Mutating a minibinder against a DUF4065 domain-containing protein

The target is a DUF4065 domain-containing protein from a Candidatus Acetothermia bacterium.

Target sequence: MEDLDEEIVLYLLGRLKEAHPFTLSRLSLLLDLEQLKAHGHRVTSFKYVFMPFGFYIHGFPPFLESLANVKKVVVKDEEGRPIRGFFRITQQGNPELSPELRRDIDRVVEKAGQLGDQELNSLAIKRDEYQKLLDGSLPGWE

Starting binder, 66 residues: MSKEELFVDALAKKFVGMNDDEREKFGEKNTPKILKVIKKENPDYSKKKLKVRATELFDKMLKKYQ

All structures here are models, and every statement about binding is a prediction drawn from them rather than a measurement.

1. Predicted annotation for R23A/K51Y/A54V: affinity-neutral. In the binder's third helix, Tyr51 lies against target Phe50 and Leu134 as the lysine did, but loses Leu138, while Val54 meets the same target Phe50 and Pro52 as the alanine. Position 23, in the second helix, only grazes the target either way. The added bulk seems to buy little, although opposing effects could cancel. The starting sequence remains the working design.

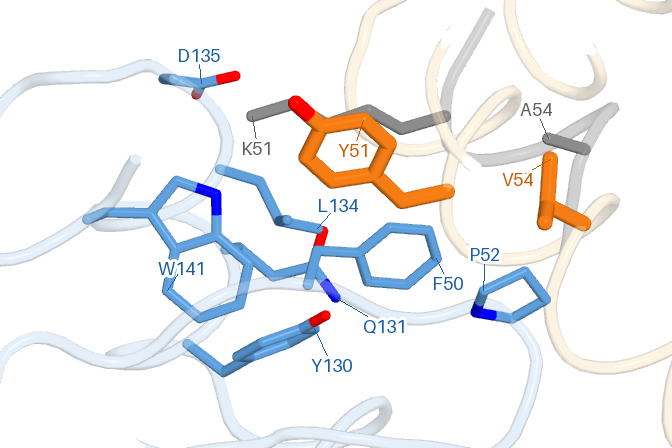
K51Y and A54V near target Phe50, Pro52 and Leu134, with old side chains in gray, new ones in orange and target residues in blue. The close-ups each come from a single predicted structure, whose polar contacts are dashed; some don't hold up in repeat predictions, and the text doesn't count them.

2. In the modelled complex, D21E is an affinity-neutral change. Neither acid makes a lasting contact with the target from this spot in the second helix, so the extra methylene presumably has nothing to act on. Asp21 stays.

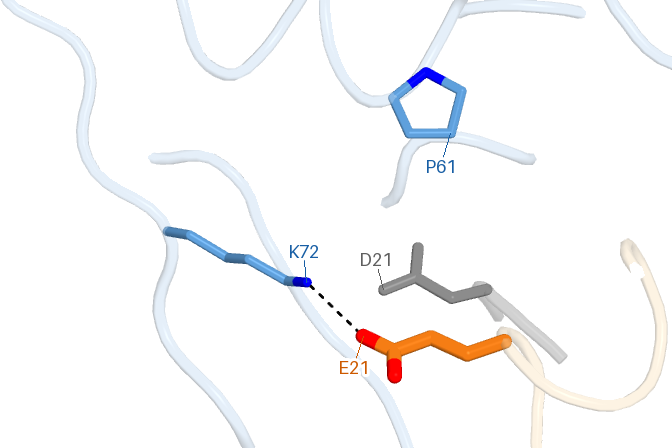
D21E with target Pro61 and Lys72.

3. The predicted effect of K51Q is that binding gets much stronger. The lysine lay along target Phe50, Leu134 and Leu138. Glutamine keeps Phe50, settles against Tyr130 and hydrogen-bonds to Tyr130 and Gln131. I read this as a site that suits a neutral amide, which can satisfy polar partners without bringing a charge into a largely hydrophobic patch. Elsewhere, binder Asp20 gains hydrogen bonds to target His20 and the Gly85 backbone, and binder Lys48 forms a salt bridge with target Asp128. This mutant becomes the working design.

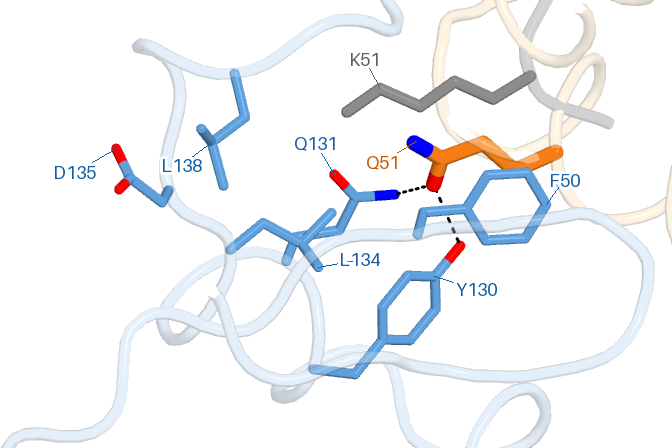
K51Q among target Phe50, Tyr130, Gln131 and Leu134.

4. If V52E is engineered into this binder, the target is expected to find it a looser partner. Val52, in the third helix, rests on target Ile125, whereas the glutamate finds no steady partner. Some contacts form elsewhere, but the binder's Lys48 salt bridge and the bond from its Asp20 to the target backbone both go. A charge is probably a poor substitute for that small hydrophobic contact, and we keep the valine.

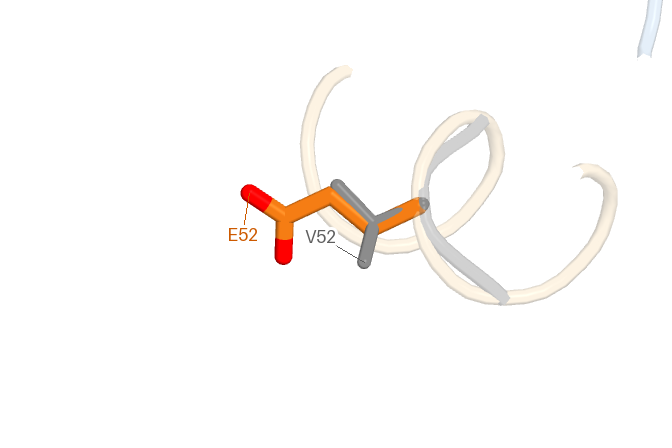
V52E, with the old binder laid onto the new pose and no target residue close enough to draw.

5. Swapped into the working design, D59S does not appreciably alter predicted binding. Asp59, further along the third helix, leans on target Gln118 and hydrogen-bonds to it. Serine gives up the packing but keeps the bond, which suggests that the negative charge is dispensable. With nothing gained, Asp59 stays.

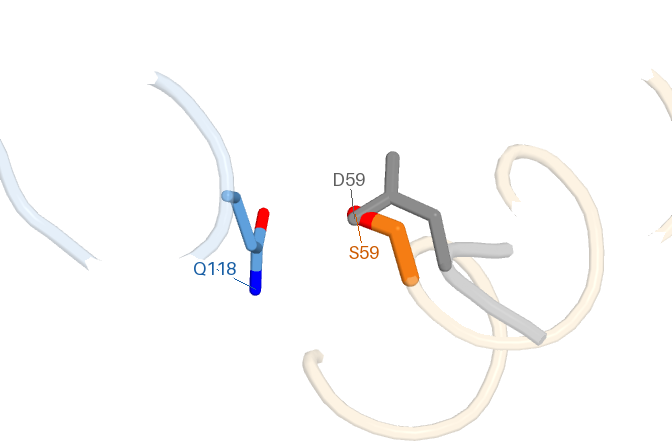
D59S beside target Gln118.

6. Predicted annotation for E24D: affinity-reducing. Glu24, in the second helix, sits against target Tyr56, with a hydrogen bond involving backbone. Aspartate still touches that ring but bonds through its side chain, and binder Asp59 loses its packing against target Gln118. The shorter residue may have to draw its charge closer in to make the contact, though the contacts do not settle the cause. Glu24 is retained.

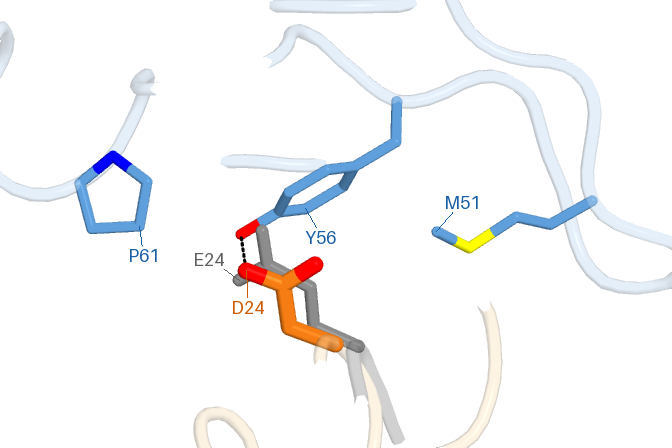
E24D with target Met51, Tyr56 and Pro61.

7. For the binder in complex with the target, V37I/Q51F/F58M is predicted to reduce affinity sharply. Phe51 spreads over target Phe50, Tyr130, Leu134 and Leu138, but cannot make the glutamine's hydrogen bonds. Met58 keeps the phenylalanine's partners, target Pro52 and Phe53, with a flexible chain in place of a flat ring. Position 37 has no steady contact before or after. The lost bonds and the lost ring are both plausible causes, and we drop the mutant.

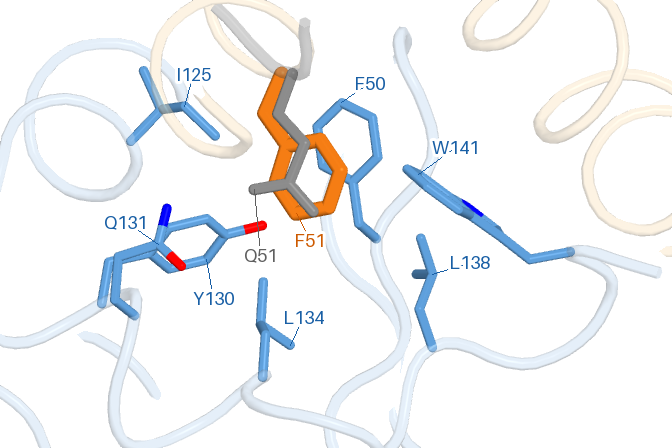
Q51F with target Phe50, Tyr130, Leu134 and Leu138.

8. The likely effect of Q51F alone is that binding gets weaker. The ring finds hydrophobic company in target Phe50, Ile125, Leu134 and Leu138, but that apparently does not repay the lost bonds to Tyr130 and Gln131. The decline is smaller than in the preceding mutant, so V37I, F58M or both probably added to that loss. Gln51 stays.

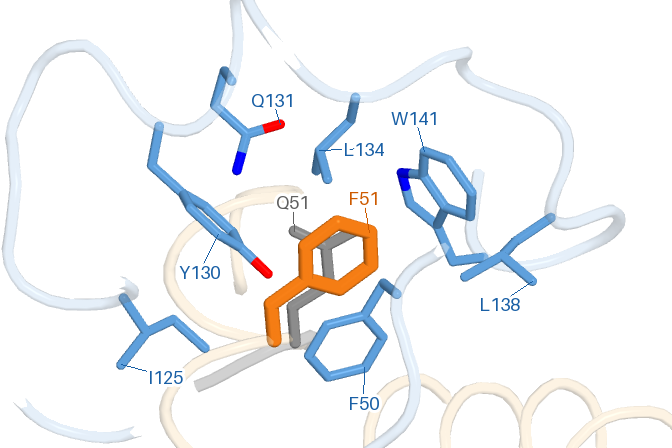
Q51F with target Phe50, Ile125, Tyr130, Gln131 and Leu134.

9. With L62K engineered in, the target should find the binder an essentially unchanged partner. Leu62, late in the third helix, only brushes target Gln118, and lysine makes no lasting contact. Binder Pro32 and Ala54 lose some packing at no evident cost. The position looks peripheral, and we leave it as leucine.

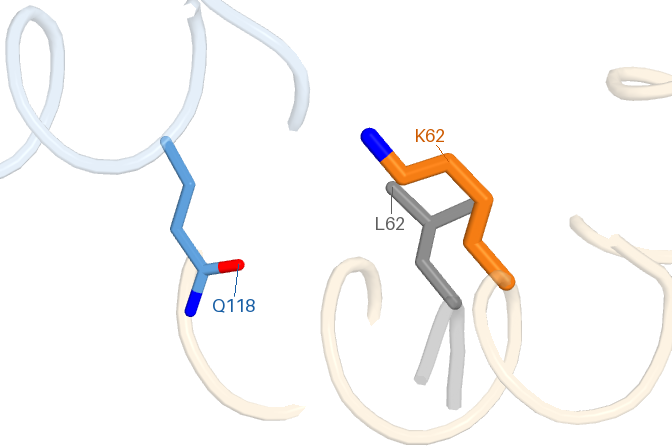
L62K near target Gln118.

10. Swapped into the working design, G27I/K39R/Q51F severely impairs predicted binding. The mutant cannot be placed on the target with confidence, so there are no new contacts to read. Previously, binder Gly27 lay just within reach of target Met51 and Phe53, Lys39 rested on target Trp141, and Gln51 made its hydrogen bonds. Isoleucine may crowd the space that glycine leaves, but this mutant cannot isolate that effect. The working design stands.

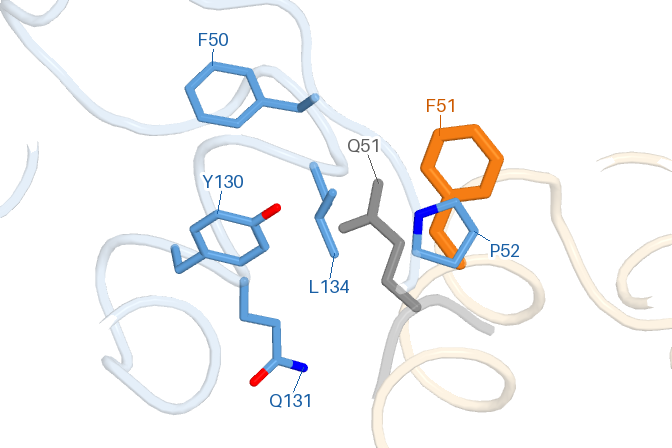
Q51F with target Phe50, Pro52, Tyr130 and Gln131.

11. Predicted annotation for K39Y/K48W/Q66L: affinity-enhancing. At position 48 in the third helix, the lysine's salt bridge with target Asp128 gives way to an indole that lies across target Tyr130, Gln131 and Leu134 and hydrogen-bonds to the Ile125 backbone. Binder Glu56 also gains a salt bridge with target Lys126. Tyr39 loses the lysine's contact with target Trp141, and the C-terminal residue 66 still only skims target Gln118. The contacts point to Trp48, although this mutant alone cannot assign the credit. All three mutations pass into the working design.

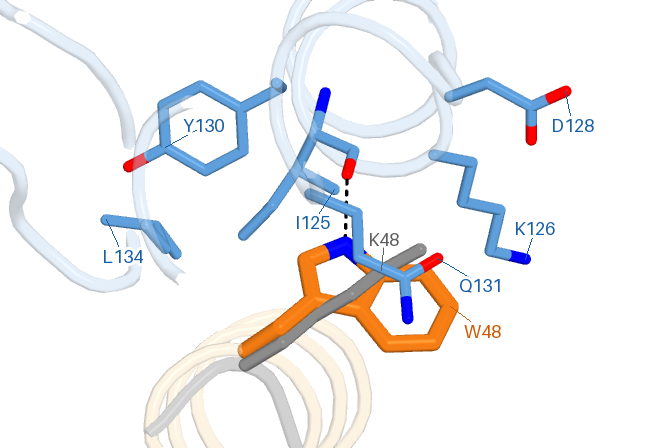
K48W among target Ile125, Asp128, Tyr130, Gln131 and Leu134.

12. In the modelled complex, D20W is an affinity-reducing change. Asp20, at the start of the second helix, hydrogen-bonds to target His20 and the Gly85 backbone, while its main chain pairs with that of target Ile83. Tryptophan exchanges this network for broad contact with target His20, Pro21, Phe22, Tyr56, Phe60 and Pro61, and neighbouring binder Asn19 lets go of target Pro82 and Ile83. Precise polar pairing seems to be worth more here than added surface, so Asp20 stays.

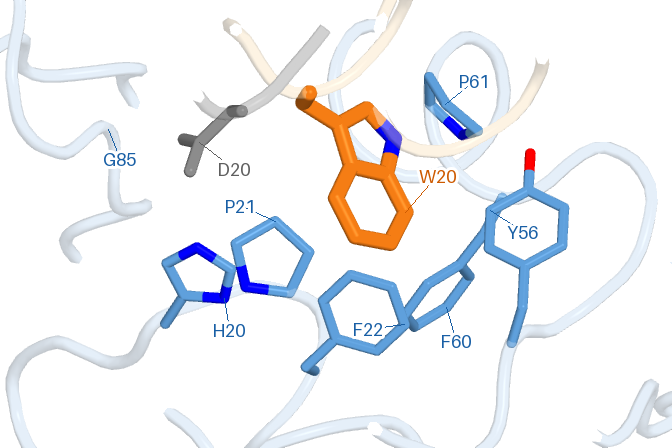
D20W with target His20, Pro21, Phe22, Tyr56, Phe60 and Gly85.

13. The likely effect of E24Q is that binding gets neither stronger nor weaker. Glutamine lies against target Tyr56 just as glutamate does. Since shortening this side chain was costly and neutralizing it is not, reach appears to matter more than charge. We keep Glu24.

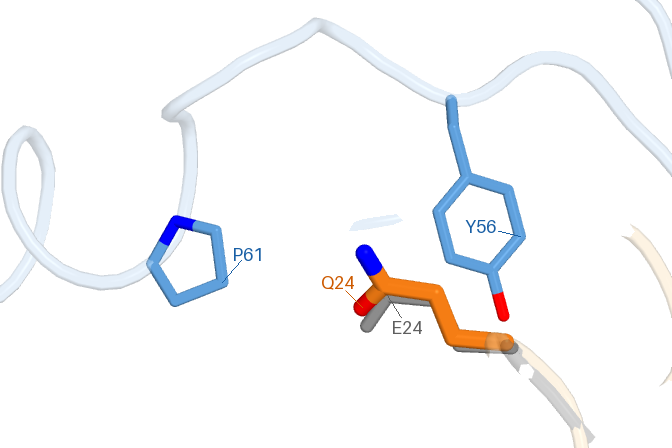
E24Q beside target Tyr56 and Pro61.

14. If F15Y/A54L/D59L is engineered into this binder, the target is predicted to find it a far looser partner. No reliable binding mode emerges. In the working design, Phe15 of the first helix touches target Phe53, Ala54 fits against target Phe50 and Pro52, and Asp59 bonds to target Gln118. Leucine could overfill position 54, although valine passed in the first mutant. Leu59 also cannot make the bond that aspartate and serine share, and Tyr15 adds a hydroxyl to a nonpolar contact. These effects cannot be separated, and none of the mutations is kept.

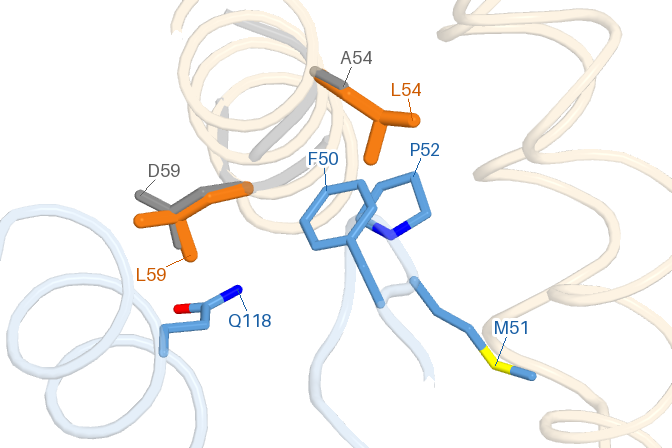
A54L and D59L laid onto the earlier design's pose, with target Phe50, Met51, Pro52 and Gln118.

15. Swapped into the working design, Q51Y impairs predicted binding. Tyrosine contacts target Phe50, Ile125, Tyr130 and Leu134, but its hydroxyl does not replace the glutamine's hydrogen bond to Tyr130. This fits the first mutant, where tyrosine displaced a lysine and so had no such bond to lose. Both aromatics fall short of Gln51, which stays.

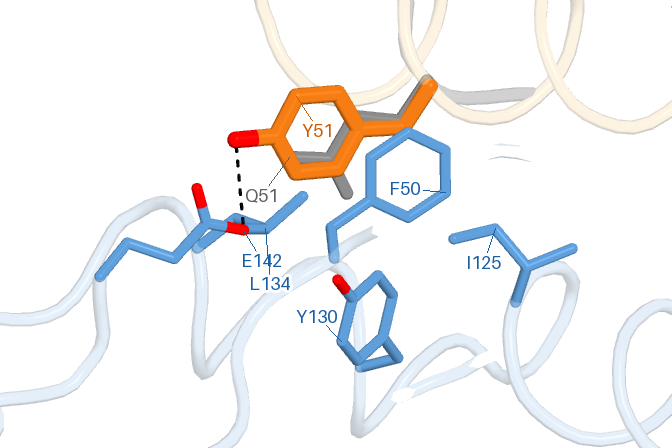
Q51Y with target Phe50, Ile125, Tyr130 and Leu134.

16. Predicted annotation for W48M: strongly affinity-reducing. Methionine touches only target Lys126, giving up the indole's contacts with Tyr130, Gln131 and Leu134 and its bond to the Ile125 backbone. The salt bridge from binder Glu56 disappears too. This single mutation shows how much the model relies on Trp48, probably because it combines a broad face with a hydrogen-bond donor. We keep it.

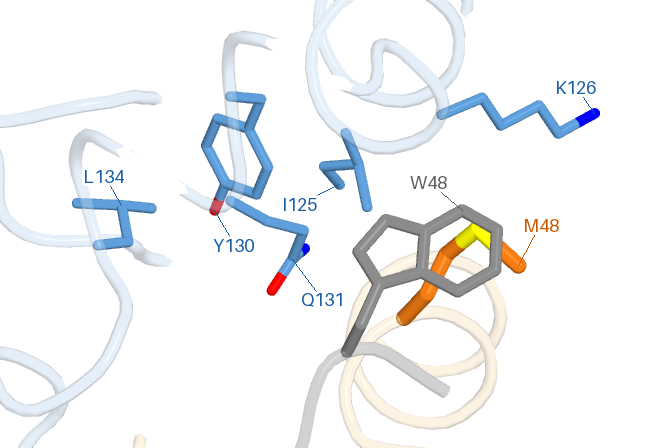
W48M with target Ile125, Lys126, Tyr130, Gln131 and Leu134.

17. For the binder in complex with the target, R23K/W48K/L66Q is predicted to be an affinity-reducing change. The restored Lys48 recovers its salt bridge with target Asp128 and touches Tyr130, but lacks the indole's wider contacts, and the binder's Glu56 salt bridge again goes. Positions 23 and 66 remain marginal, so position 48 is the likely cause. Lysine's own salt bridge may explain why the loss is milder than with methionine. The working design is unchanged.

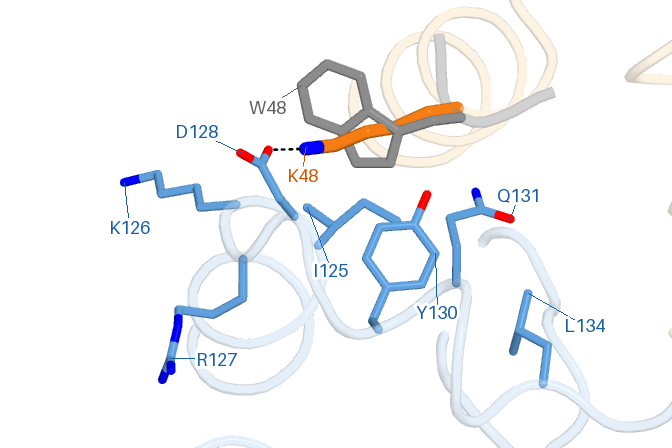
W48K with target Ile125, Asp128, Tyr130, Gln131 and Leu134.

18. The predicted effect of T31N is that binding gets much weaker. Thr31, in the second helix, nestles against target Phe50 and Pro52. Asparagine keeps Pro52 but trades Phe50 for Met51, and the binder shifts on the target. Hydrogen bonds from binder Asn19, Asp20 and Gln51 to target Pro82, Ile83 and Tyr130, respectively, are lost. Threonine's compact, methyl-bearing branch probably seats the helix on this nonpolar patch in a way the amide cannot. Thr31 stays.

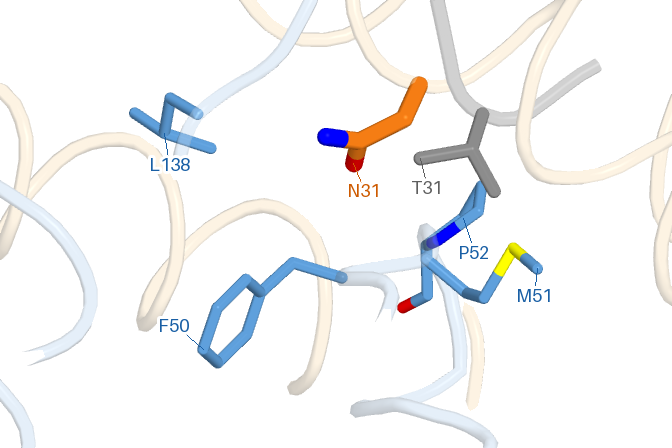
T31N with target Phe50, Met51 and Pro52.

19. With K47I engineered in, the target is expected to find the binder much the same partner. Both residues touch target Leu134 from early in the third helix, so either hydrocarbon chain seems to serve and the charge appears unimportant. Lys47 stays.

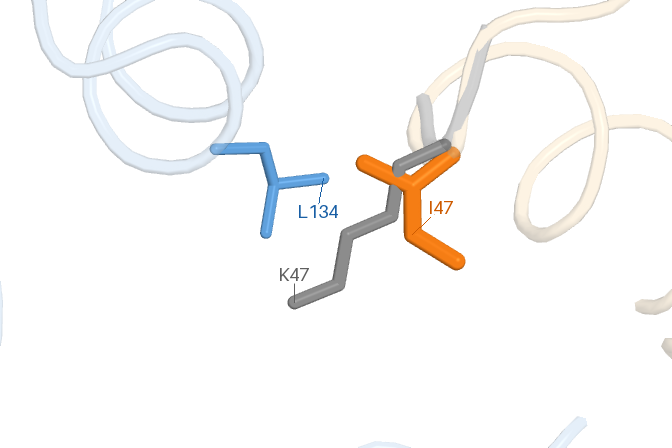
K47I beside target Leu134.

The best design overall is mutant 11, carrying K39Y/K48W/K51Q/Q66L relative to the start. Its interface is modelled with confidence, and it is predicted to bind far better than the starting binder.

Final sequence: MSKEELFVDALAKKFVGMNDDEREKFGEKNTPKILKVIYKENPDYSKWKLQVRATELFDKMLKKYL

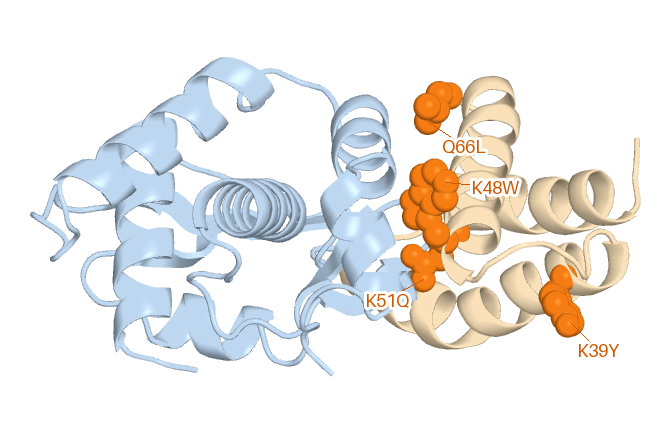
The final complex, with the target in pale blue, the binder in pale orange and side chains that differ from the start as orange spheres.

The predictions favor a binder that pairs close packing with well-placed hydrogen bonds. Around target Ile125, Tyr130, Gln131 and Leu134, they prefer tryptophan at binder position 48 and glutamine at 51, supported by a small hydrophobic residue at 52 and by binder Glu56 facing target Lys126. The target's Phe50, Pro52 and Phe53 are covered by the binder's compact Thr31 and Ala54 and aromatic Phe15 and Phe58, though of these only Thr31 was tested alone. Binder Asn19 and Asp20 supply polar pairing with target His20 and the backbone from Pro82 to Gly85. Position 24 favors the length of glutamate or glutamine against target Tyr56, and position 59 accepts aspartate or serine as a hydrogen-bonding partner for target Gln118.

Binder positions 21, 47 and 62 tolerate the changes tried. The predictions disfavor aromatics in place of the polar residues at 20 and 51, methionine or lysine at 48, an acid at 52, a shorter chain at 24 and asparagine at 31. Added bulk at 27 and leucine at 54 also deserve caution, although the evidence against them comes only from combined mutations.